# Antibody swaps against Actinomadura hemoglobin

Target, hemoglobin from Actinomadura: MSLYEQIGGAETIAALVPRLYARVLTDHRLVSHFRGRDMGWLAYHQAQFLTALLGGPHTYEARGLRETHLLIHITDPEFDAFIEHLEAAAGSLGIDPRILTVLCEHLQERREAVVALPARRPAD

Starting antibody Fv, with VH and VL each numbered sequentially: VH: QVQLQESGPGLVKPSETLSLTCAVSGYSISSGSYWGWIRQPPGKGLEWIGSIDFDGSTNYNPSLKSRVTISVDTSKNQFSLKLSSVTAADTAVYYCAGISSGITGYDNWGQGTLVTVSS VL: QSVLTQPPSVSAAPGQKVTISCSGSSSNSFEYGASWYQQLPGTAPKLLIYDDNQRPSGIPDRFSGSKSGTSATLGITGLQTGDEADYYCGTMEDIGRWVFGGGTKLEIK

Computed backbone of the complex, before any changes:
Amino acid sequence: MSLYEQIGGAETIAALVPRLYARVLTDHRLVSHFRGRDMGWLAYHQAQFLTALLGGPHTYEARGLRETHLLIHITDPEFDAFIEHLEAAAGSLGIDPRILTVLCEHLQERREAVVALPARRPAD
Amino acid sequence: QVQLQESGPGLVKPSETLSLTCAVSGYSISSGSYWGWIRQPPGKGLEWIGSIDFDGSTNYNPSLKSRVTISVDTSKNQFSLKLSSVTAADTAVYYCAGISSGITGYDNWGQGTLVTVSS
Amino acid sequence: QSVLTQPPSVSAAPGQKVTISCSGSSSNSFEYGASWYQQLPGTAPKLLIYDDNQRPSGIPDRFSGSKSGTSATLGITGLQTGDEADYYCGTMEDIGRWVFGGGTKLEIK
């Protein structure tokens, strides 16, 4: 039984993604990355991505990851805030903390793909 | 502890502009997500007027949008409401309120101030 | 403009439980979560529940929330006379834009 099935499959993912974005869209550090974006498109792709990370049925492709994360140049603290919101949203749905740990580990593996460098380094 | 306090005239003449200011203490406006104005006519329910976020983006109730301006002054830690061309229908208790970052609801409220529109 | 519909009033005795419903529509299904507010007589509203079922610090667990379909529900158990108030639901219907329900008066007899 996949981790996806263990958390309740598509119905759980469909509940998780809006709760995640509700928290993100009310976080002053994050909300500006989402203004003007098609939130329906983002929610769909976020659901496909999380489904894939948990071993569920998906149409997600590796090339799509590069295209979808033209989204934002986020900082390390912003990435940490996003993970915190995912953890809170999943907790509110009663998702098993051990499965959430695995999901977060998969997300951490992708940190370097989405994180922008901090302020420009001093000239050496 | 976060505290919000409305201030402004309690009496406004018809056709004039209602102007209120909300002073925020114990918390930086720049750390909150949305700062809003909500009104309540006597004996009636809550009506969301609009909000401004920390970066100056505004959101207005479509039924009021042509008459509403919300602004923020981060140096004074205040935000303000202007409602133009008022009528007796705008008589209400006016609340300022804020949404703390990551909270999906108005978790901080002022005590409210009654504004009466009368000639 | 979306409208959230609440019953005008509910009543119950001390110690009982009560639920207050908030009905949305296809255009307002609480996608970004339901919030609930208590307004005691003569006071400002106070947040009881956010994100469907989360309690802010200091809100006792006899207040609970849930969402099903396009409806949200506030539950109050162990009713006390101090719970007599108006209760409002609300939601973020778009980035930064909010709406409130019409309110429900809870009477404790």
């Amino acid at each position: 039984m996949s981790l996806y099935e263990q958390i309740g499959g598509a119905e759980t993912i469909a509940a998780l993604v809006p709760r995640l974005y509700a928290r993100v869209l009310t976080d002053h550090r994050l909300v500006s990355h989402f203004r003007g974006r098609d939130m329906g498109w983002l929610a769909y792709h976020q659901a496909q991505f999380l489904t894939a990370l948990l071993g569920g049925p998906h149409t997600y492709e590796a090339r799509g990851l590069r295209e979808t994360h033209l989204l934002i140049h986020i900082t390390d603290p912003e990435f940490d805030a996003f993970i915190e919101h995912l953890e809170a949203a999943a907790g509110s749905l009663g998702i098993d903390p051990r499965i959430l740990t695995v999901l977060c580990e998969h997300l951490q593996e992708r940190r370097e793909a989405v994180v922008a460098l901090p302020a420009r380094r001093p000239a050496d | 502890q976060v505290q919000l306090q409305e201030s402004g005239p309690g009496l406004v003449k018809p056709s004039e502009t209602l102007s209120l200011t909300c002073a925020v203490s114990g918390y930086s406006i720049s750390s909150g997500s949305y700062w809003g104005w909500i009104r309540q006519p006597p004996g009636k329910g809550l009506e969301w007027i609009g909000s401004i976020d920390f970066d100056g983006s505004t959101n207005y109730n479509p039924s009021l949008k042509s008459r509403v301006t919300i602004s923020v002054d981060t140096s004074k830690n205040q935000f303000s409401l202007k409602l133009s061309s008022v009528t007796a229908a705008d008589t209400a208790v006016y609340y300022c309120a804020g949404i703390s970052s990551g909270i999906t609801g108005y978790d901080n409220w002022g005590q409210g101030t009654l504004v009466t529109v009368s000639s | 403009q979306s409208v959230l519909t609440q019953p005008p009033s509910v009543s119950a005795a001390p110690g009982q439980k009560v639920t207050i419903s908030c009905s949305g529509s296809s255009s307002n299904s609480f996608e970004y979560g339901a919030s609930w507010y208590q307004q005691l007589p003569g006071t400002a509203p106070k947040l009881l529940i956010y994100d469907d079922n989360q309690r802010p610090s200091g809100i006792p667990d006899r207040f609970s929330g849930s969402k099903s379909g396009t409806s949200a529900t506030l539950g109050i158990t162990g009713l006390q006379t101090g719970d007599e108030a108006d209760y409002y639901c609300g939601t973020m219907e778009d980035i930064g834009r909010w709406v409130f329900g019409g309110g429900t008066k809870l009477e404790i007899k």

All structures and binding outcomes here are computed predictions, and none comes from an experiment.

## The target's H28 loop and P18 helix

What does VH S101->K/VL N53->Y do to the starting design? Predicted affinity falls sharply, and the model cannot place the mutant reliably. In the parent, meaning the best design so far, VH S101 hydrogen-bonds to target D27 and H28, while VL N53 only grazes target R19. A long, charged lysine may not fit the serine's niche, but either swap could be responsible.

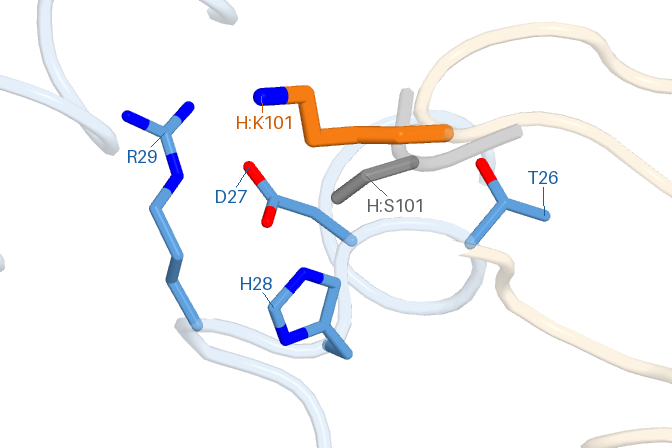
VH S101->K beside target T26, D27, H28 and R29, with the old side chain gray, the new one orange and the target blue. Throughout, dashed lines are the polar contacts of just the one model drawn; the description keeps to bonds found in a majority of the models.

How does VL E31->L fare? Predicted affinity rises, and this mutant becomes the parent. The glutamate hardly reaches target P18, whereas leucine rests against it. Proline's ring is nonpolar, so a hydrocarbon side chain probably suits it better than a charged one.

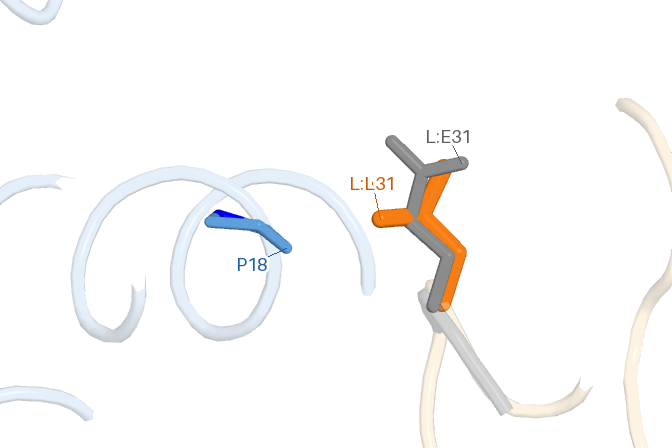
VL E31->L beside target P18.

## Around target L25 and T26

What follows from VH G102->N? Predicted affinity drops steeply, with no dependable binding pose. The glycine's backbone hydrogen-bonds to that of target T26. So close an approach may leave no room for a side chain, or CDR-H3 may need a bend that glycine makes most easily.

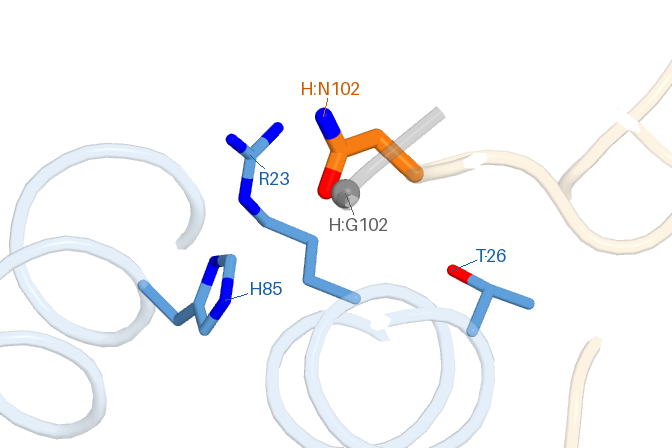
VH G102->N beside target R23, T26 and H85.

What is the effect of VH Y34->R/VH I103->V? There is a large fall in predicted affinity, and the complex becomes uncertain. In the parent, VH Y34 hydrogen-bonds to the backbone of target L25, and VH I103 just brushes target T26. Arginine would bring positive charge near target R35, a possible cost that cannot be separated from the valine swap.

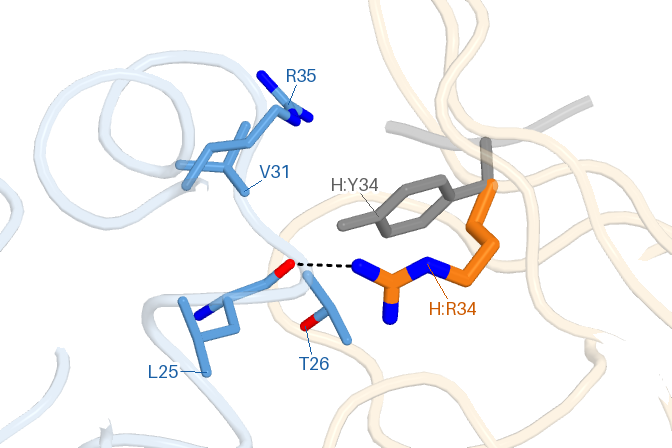
VH Y34->R beside target L25, T26, V31 and R35.

How does the design respond to VH S57->W/VL I95->D? Predicted affinity falls far, and no trustworthy pose emerges. The parent's VH S57 lies against target R35, and its VL I95 against target L25 and F34. Burying aspartate among those hydrophobic residues is likely costly, though the bulky tryptophan could also interfere.

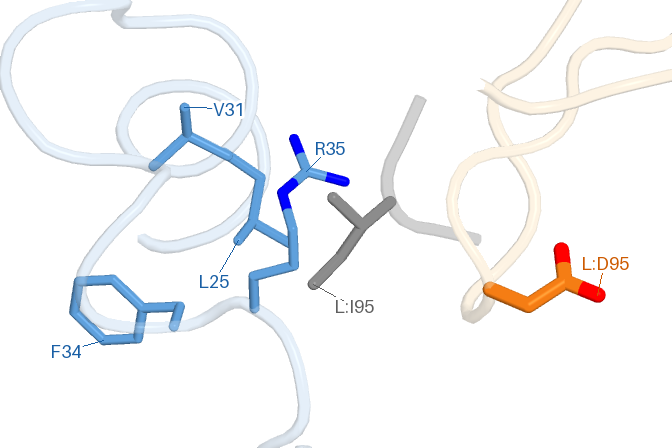
VL I95->D, laid onto the earlier design's pose, beside target L25, V31, F34 and R35.

## The target's D27 to R35 stretch

What happens with VH S101->Y alone? Predicted affinity plunges, and the model finds no convincing arrangement. This parent apparently cannot trade the serine's hydrogen bonds to target D27 and H28 for a large ring, although without a pose the cause stays unclear.

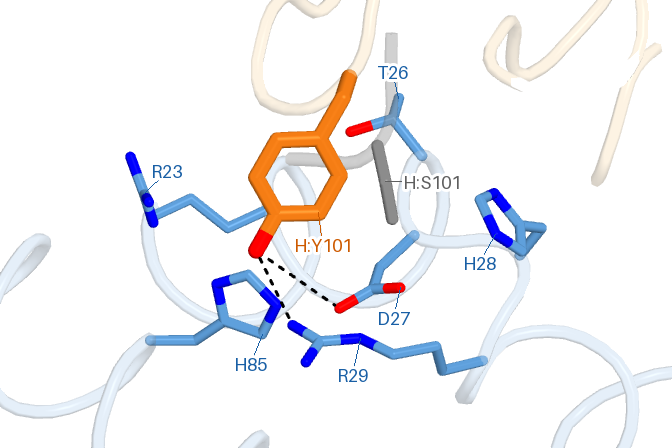
VH S101->Y beside target R23, T26, D27, H28, R29 and H85.

Which way does VH S57->D move the prediction? Predicted affinity falls. Aspartate keeps the serine's contact with target R35 and adds a salt bridge, but VH T104 loses touch with target T26. Since VH D53 and D55 already pair with that arginine, another acid may add little while crowding like charges together.

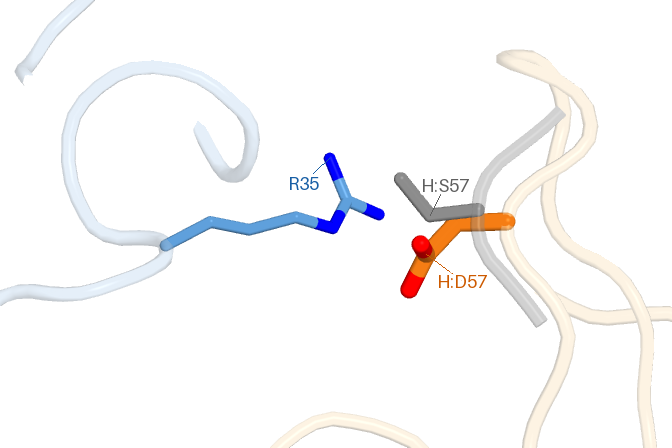
VH S57->D beside target R35.

## The target's Y21 to T26 helix face

What comes of VH S33->N/VL Y32->R? Predicted affinity is much lower, with no credible pose. In the parent, VH S33 sits against target T26 and hydrogen-bonds to the backbone of target T26 and H28, while VL Y32 covers target Y21, A22 and L25. Asparagine may be too large for the first site, or arginine too polar for the second.

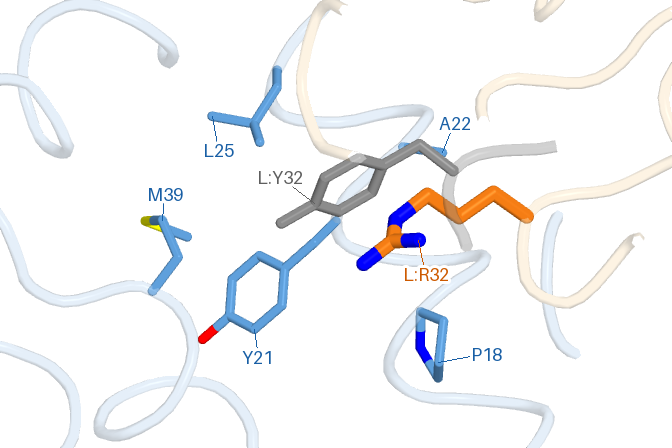
VL Y32->R beside target P18, Y21, A22, L25 and M39.

How does VH Y34->L/VH S57->G compare with the parent? Predicted affinity falls substantially. Leucine has no hydroxyl to bond to the backbone of target L25 and only skims target T26, while glycine gives up the contact with target R35. The bonds from VH S33 to target H28 and VH S101 to target D27 also vanish. New contacts with target R23 and S92 suggest a shifted fit that does not repay these losses.

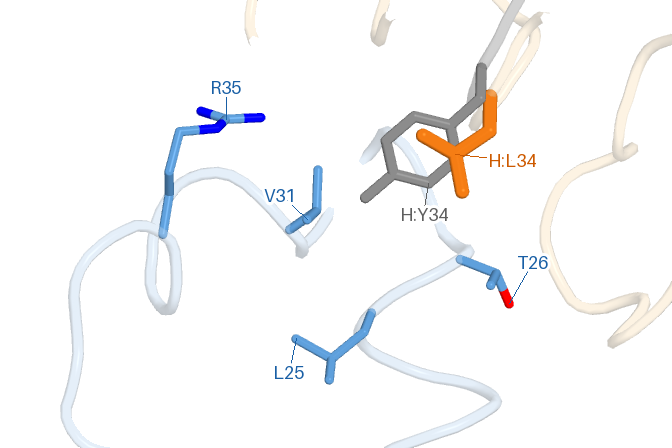
VH Y34->L beside target L25, T26, V31 and R35.

What does VH S31->G/VH S33->G do? Predicted affinity drops heavily, and the binding mode is unresolved. The parent's VH S31 bonds to target H28 through its backbone, which glycine could in principle still do. Losing the VH S33 side chain beside target T26 may matter more, or the paired glycines may make CDR-H1 too flexible.

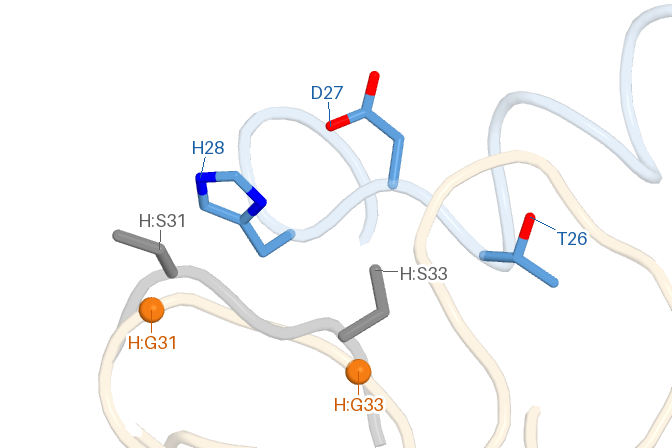
VH S31->G/VH S33->G beside target T26, D27 and H28.

Where does VH Y34->W/VL Y32->G leave the design? Predicted affinity ends up far below the parent's. Tryptophan preserves the hydrogen bond to the backbone of target L25 and adds contact with target V31. Glycine, however, leaves the Y21, A22 and L25 patch almost bare, and VL L31 and M92 lose their contacts with target P18 and T26. The missing VL ring is the likelier cause, though neither swap is tested alone.

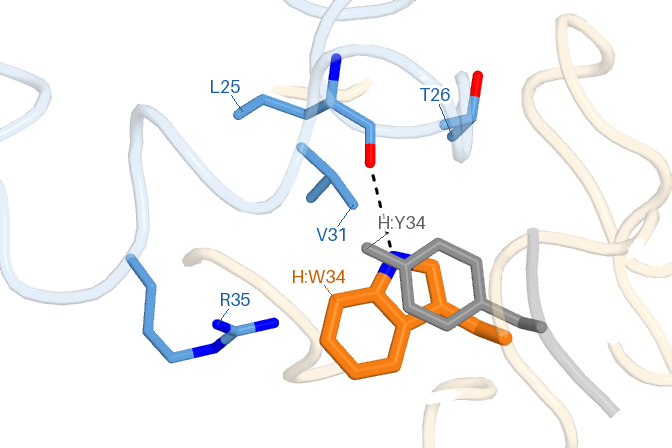
VH Y34->W beside target L25, T26, V31 and R35.

What about VL I95->S? This swap brings a steep fall in predicted affinity. Isoleucine nestles against target L25 and F34, whereas serine makes no lasting contact, and VH T104 also slips off target T26. Together with the earlier aspartate mutant, this suggests that the position needs hydrophobic bulk.

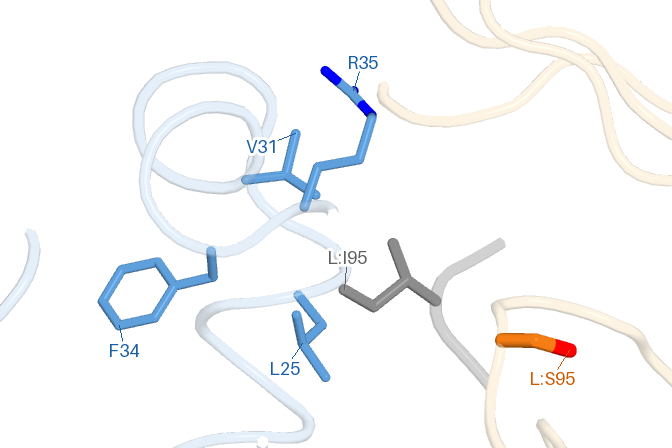
VL I95->S beside target L25, V31, F34 and R35.

## The VH loops and CDR-L1

How does VH S30->T/VH F54->L fare? Predicted affinity rises, and both swaps pass into the new parent. VH T30 makes a backbone hydrogen bond to target H28, which the serine scarcely touched, and leucine takes over phenylalanine's contact with the same histidine. VH S101 releases target H28 but keeps its bond to target D27. The histidine may be better seated, though neither swap can be credited alone.

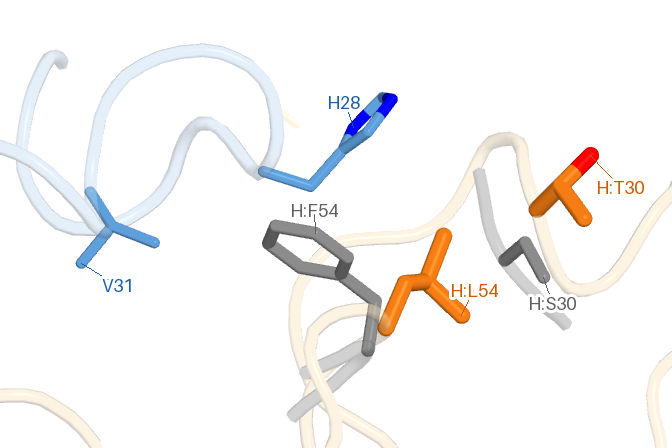
VH S30->T/VH F54->L beside target H28 and V31.

What does VH S101->Y do in this parent? Predicted affinity falls sharply. Where serine bonds only to target D27, tyrosine hydrogen-bonds to target D27, R29 and H85 and leans on D27 and H85. But the backbone bonds from VH T30 to target H28 and VH G102 to target T26 disappear, as does the VL L31 contact with target P18. Accommodating the ring seems to disturb the fit elsewhere.

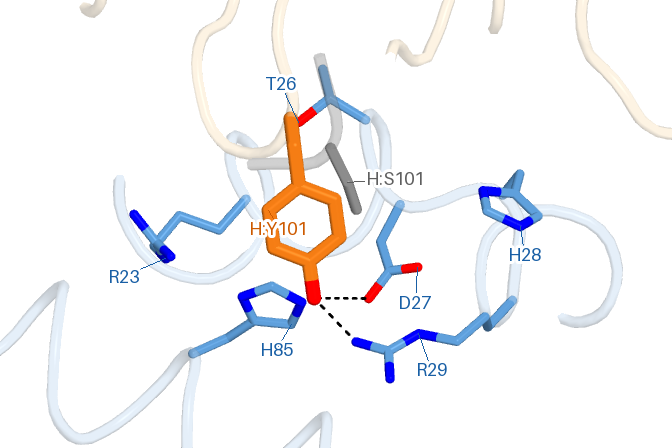
VH S101->Y beside target R23, T26, D27, H28, R29 and H85.

And VH S101->Y/VL L31->Y? Predicted affinity rises, making this mutant the parent. VH Y101 lies against target D27, R29 and H85 and hydrogen-bonds to target R29 and E84. VL Y31 holds target P18 as leucine did, and VL D51 gains a backbone bond to target R19, although the VH G102 bond to target T26 is lost. Only VL Y31 distinguishes this mutant from the previous one, so its broader ring may keep the proline in reach while VH Y101 settles in.

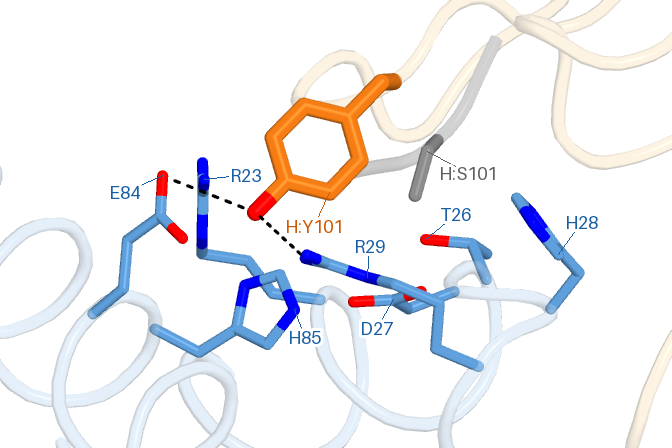
VH S101->Y beside target R23, T26, D27, H28, R29, E84 and H85.

What is the result of VH Y101->S/VL Y31->H? Predicted affinity declines. Serine bonds to target D27 and the VH G102 bond to target T26 returns, but the tyrosine's reach to target R29, E84 and H85 is gone. Histidine still touches target P18. The smaller VH footprint may explain the fall, though the more polar VL ring could contribute.

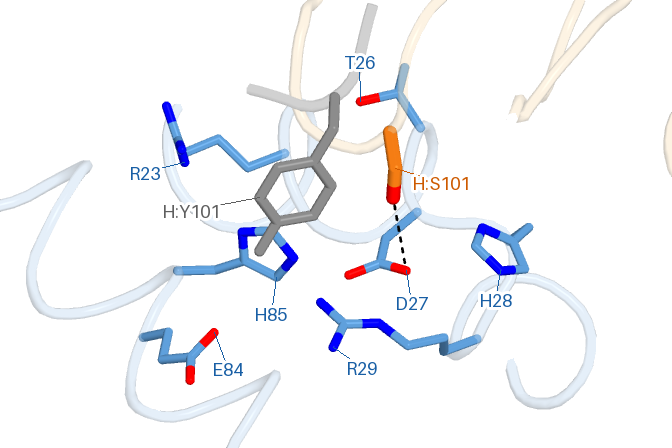
VH Y101->S beside target R23, T26, D27, H28, R29, E84 and H85.

How does VH Y101->Q/VL Y32->R turn out? Predicted affinity falls a long way, and the mutant cannot be positioned with confidence. Glutamine can hydrogen-bond but offers no ring to target D27, R29 and H85, while arginine again replaces the aromatic cover on target Y21, A22 and L25. Either loss could account for the result.

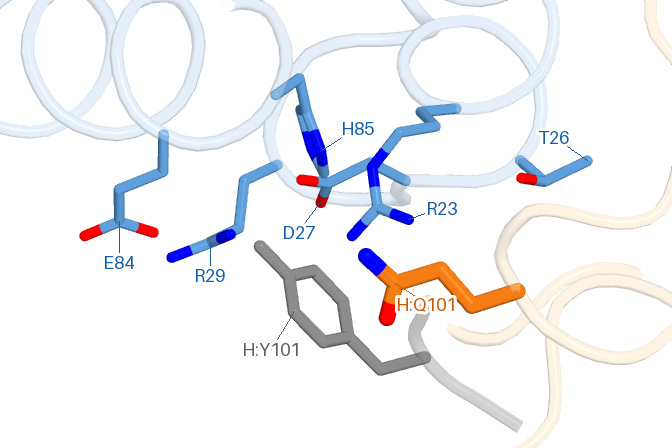
VH Y101->Q beside target R23, T26, D27, R29, E84 and H85.

## What this target wants from a binder

The best design carries VH S30->T/VH F54->L/VH S101->Y/VL E31->Y. Its predicted affinity is far above the start's, and its interface is modelled with confidence.

Its sequence: VH: QVQLQESGPGLVKPSETLSLTCAVSGYSITSGSYWGWIRQPPGKGLEWIGSIDLDGSTNYNPSLKSRVTISVDTSKNQFSLKLSSVTAADTAVYYCAGISYGITGYDNWGQGTLVTVSS VL: QSVLTQPPSVSAAPGQKVTISCSGSSSNSFYYGASWYQQLPGTAPKLLIYDDNQRPSGIPDRFSGSKSGTSATLGITGLQTGDEADYYCGTMEDIGRWVFGGGTKLEIK

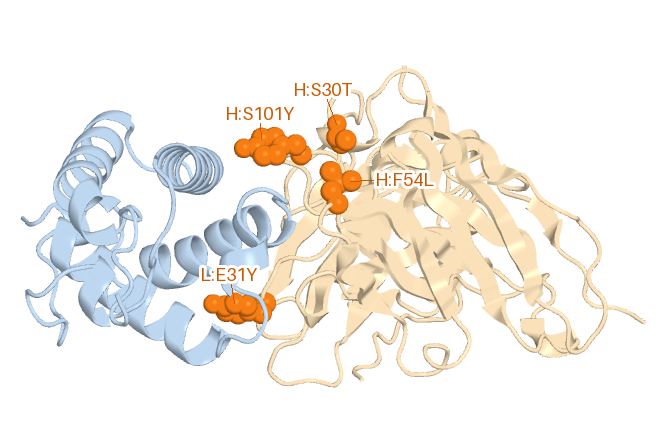
The whole final complex, with the target pale blue, the binder pale orange and the side chains that differ from the start as orange spheres.

The predictions favor hydrophobic cover for the target's helix face: leucine or tyrosine at VL 31 against P18, tyrosine at VL 32 over Y21, A22 and L25, and isoleucine at VL 95 against L25 and F34. Near the target's L25 to H28 backbone, they favor keeping small residues at VH S33 and G102 and a hydrogen-bond donor at VH Y34. VH L54, introduced with VH T30, covers target H28. Tyrosine at VH 101 extends the interface to target R29, E84 and H85, but is favored only alongside VL Y31.

Salt bridges from VH D53 and D55 to target R35, and from VL D52 to target R19, are present in both the starting and best models, though no swap tests them. The predictions argue against another acid at VH 57, a polar residue at VL 95, asparagine at VH 102 and, less directly, removing the ring at VL 32. Above all, they favor new contacts that leave the rest of the interface well seated.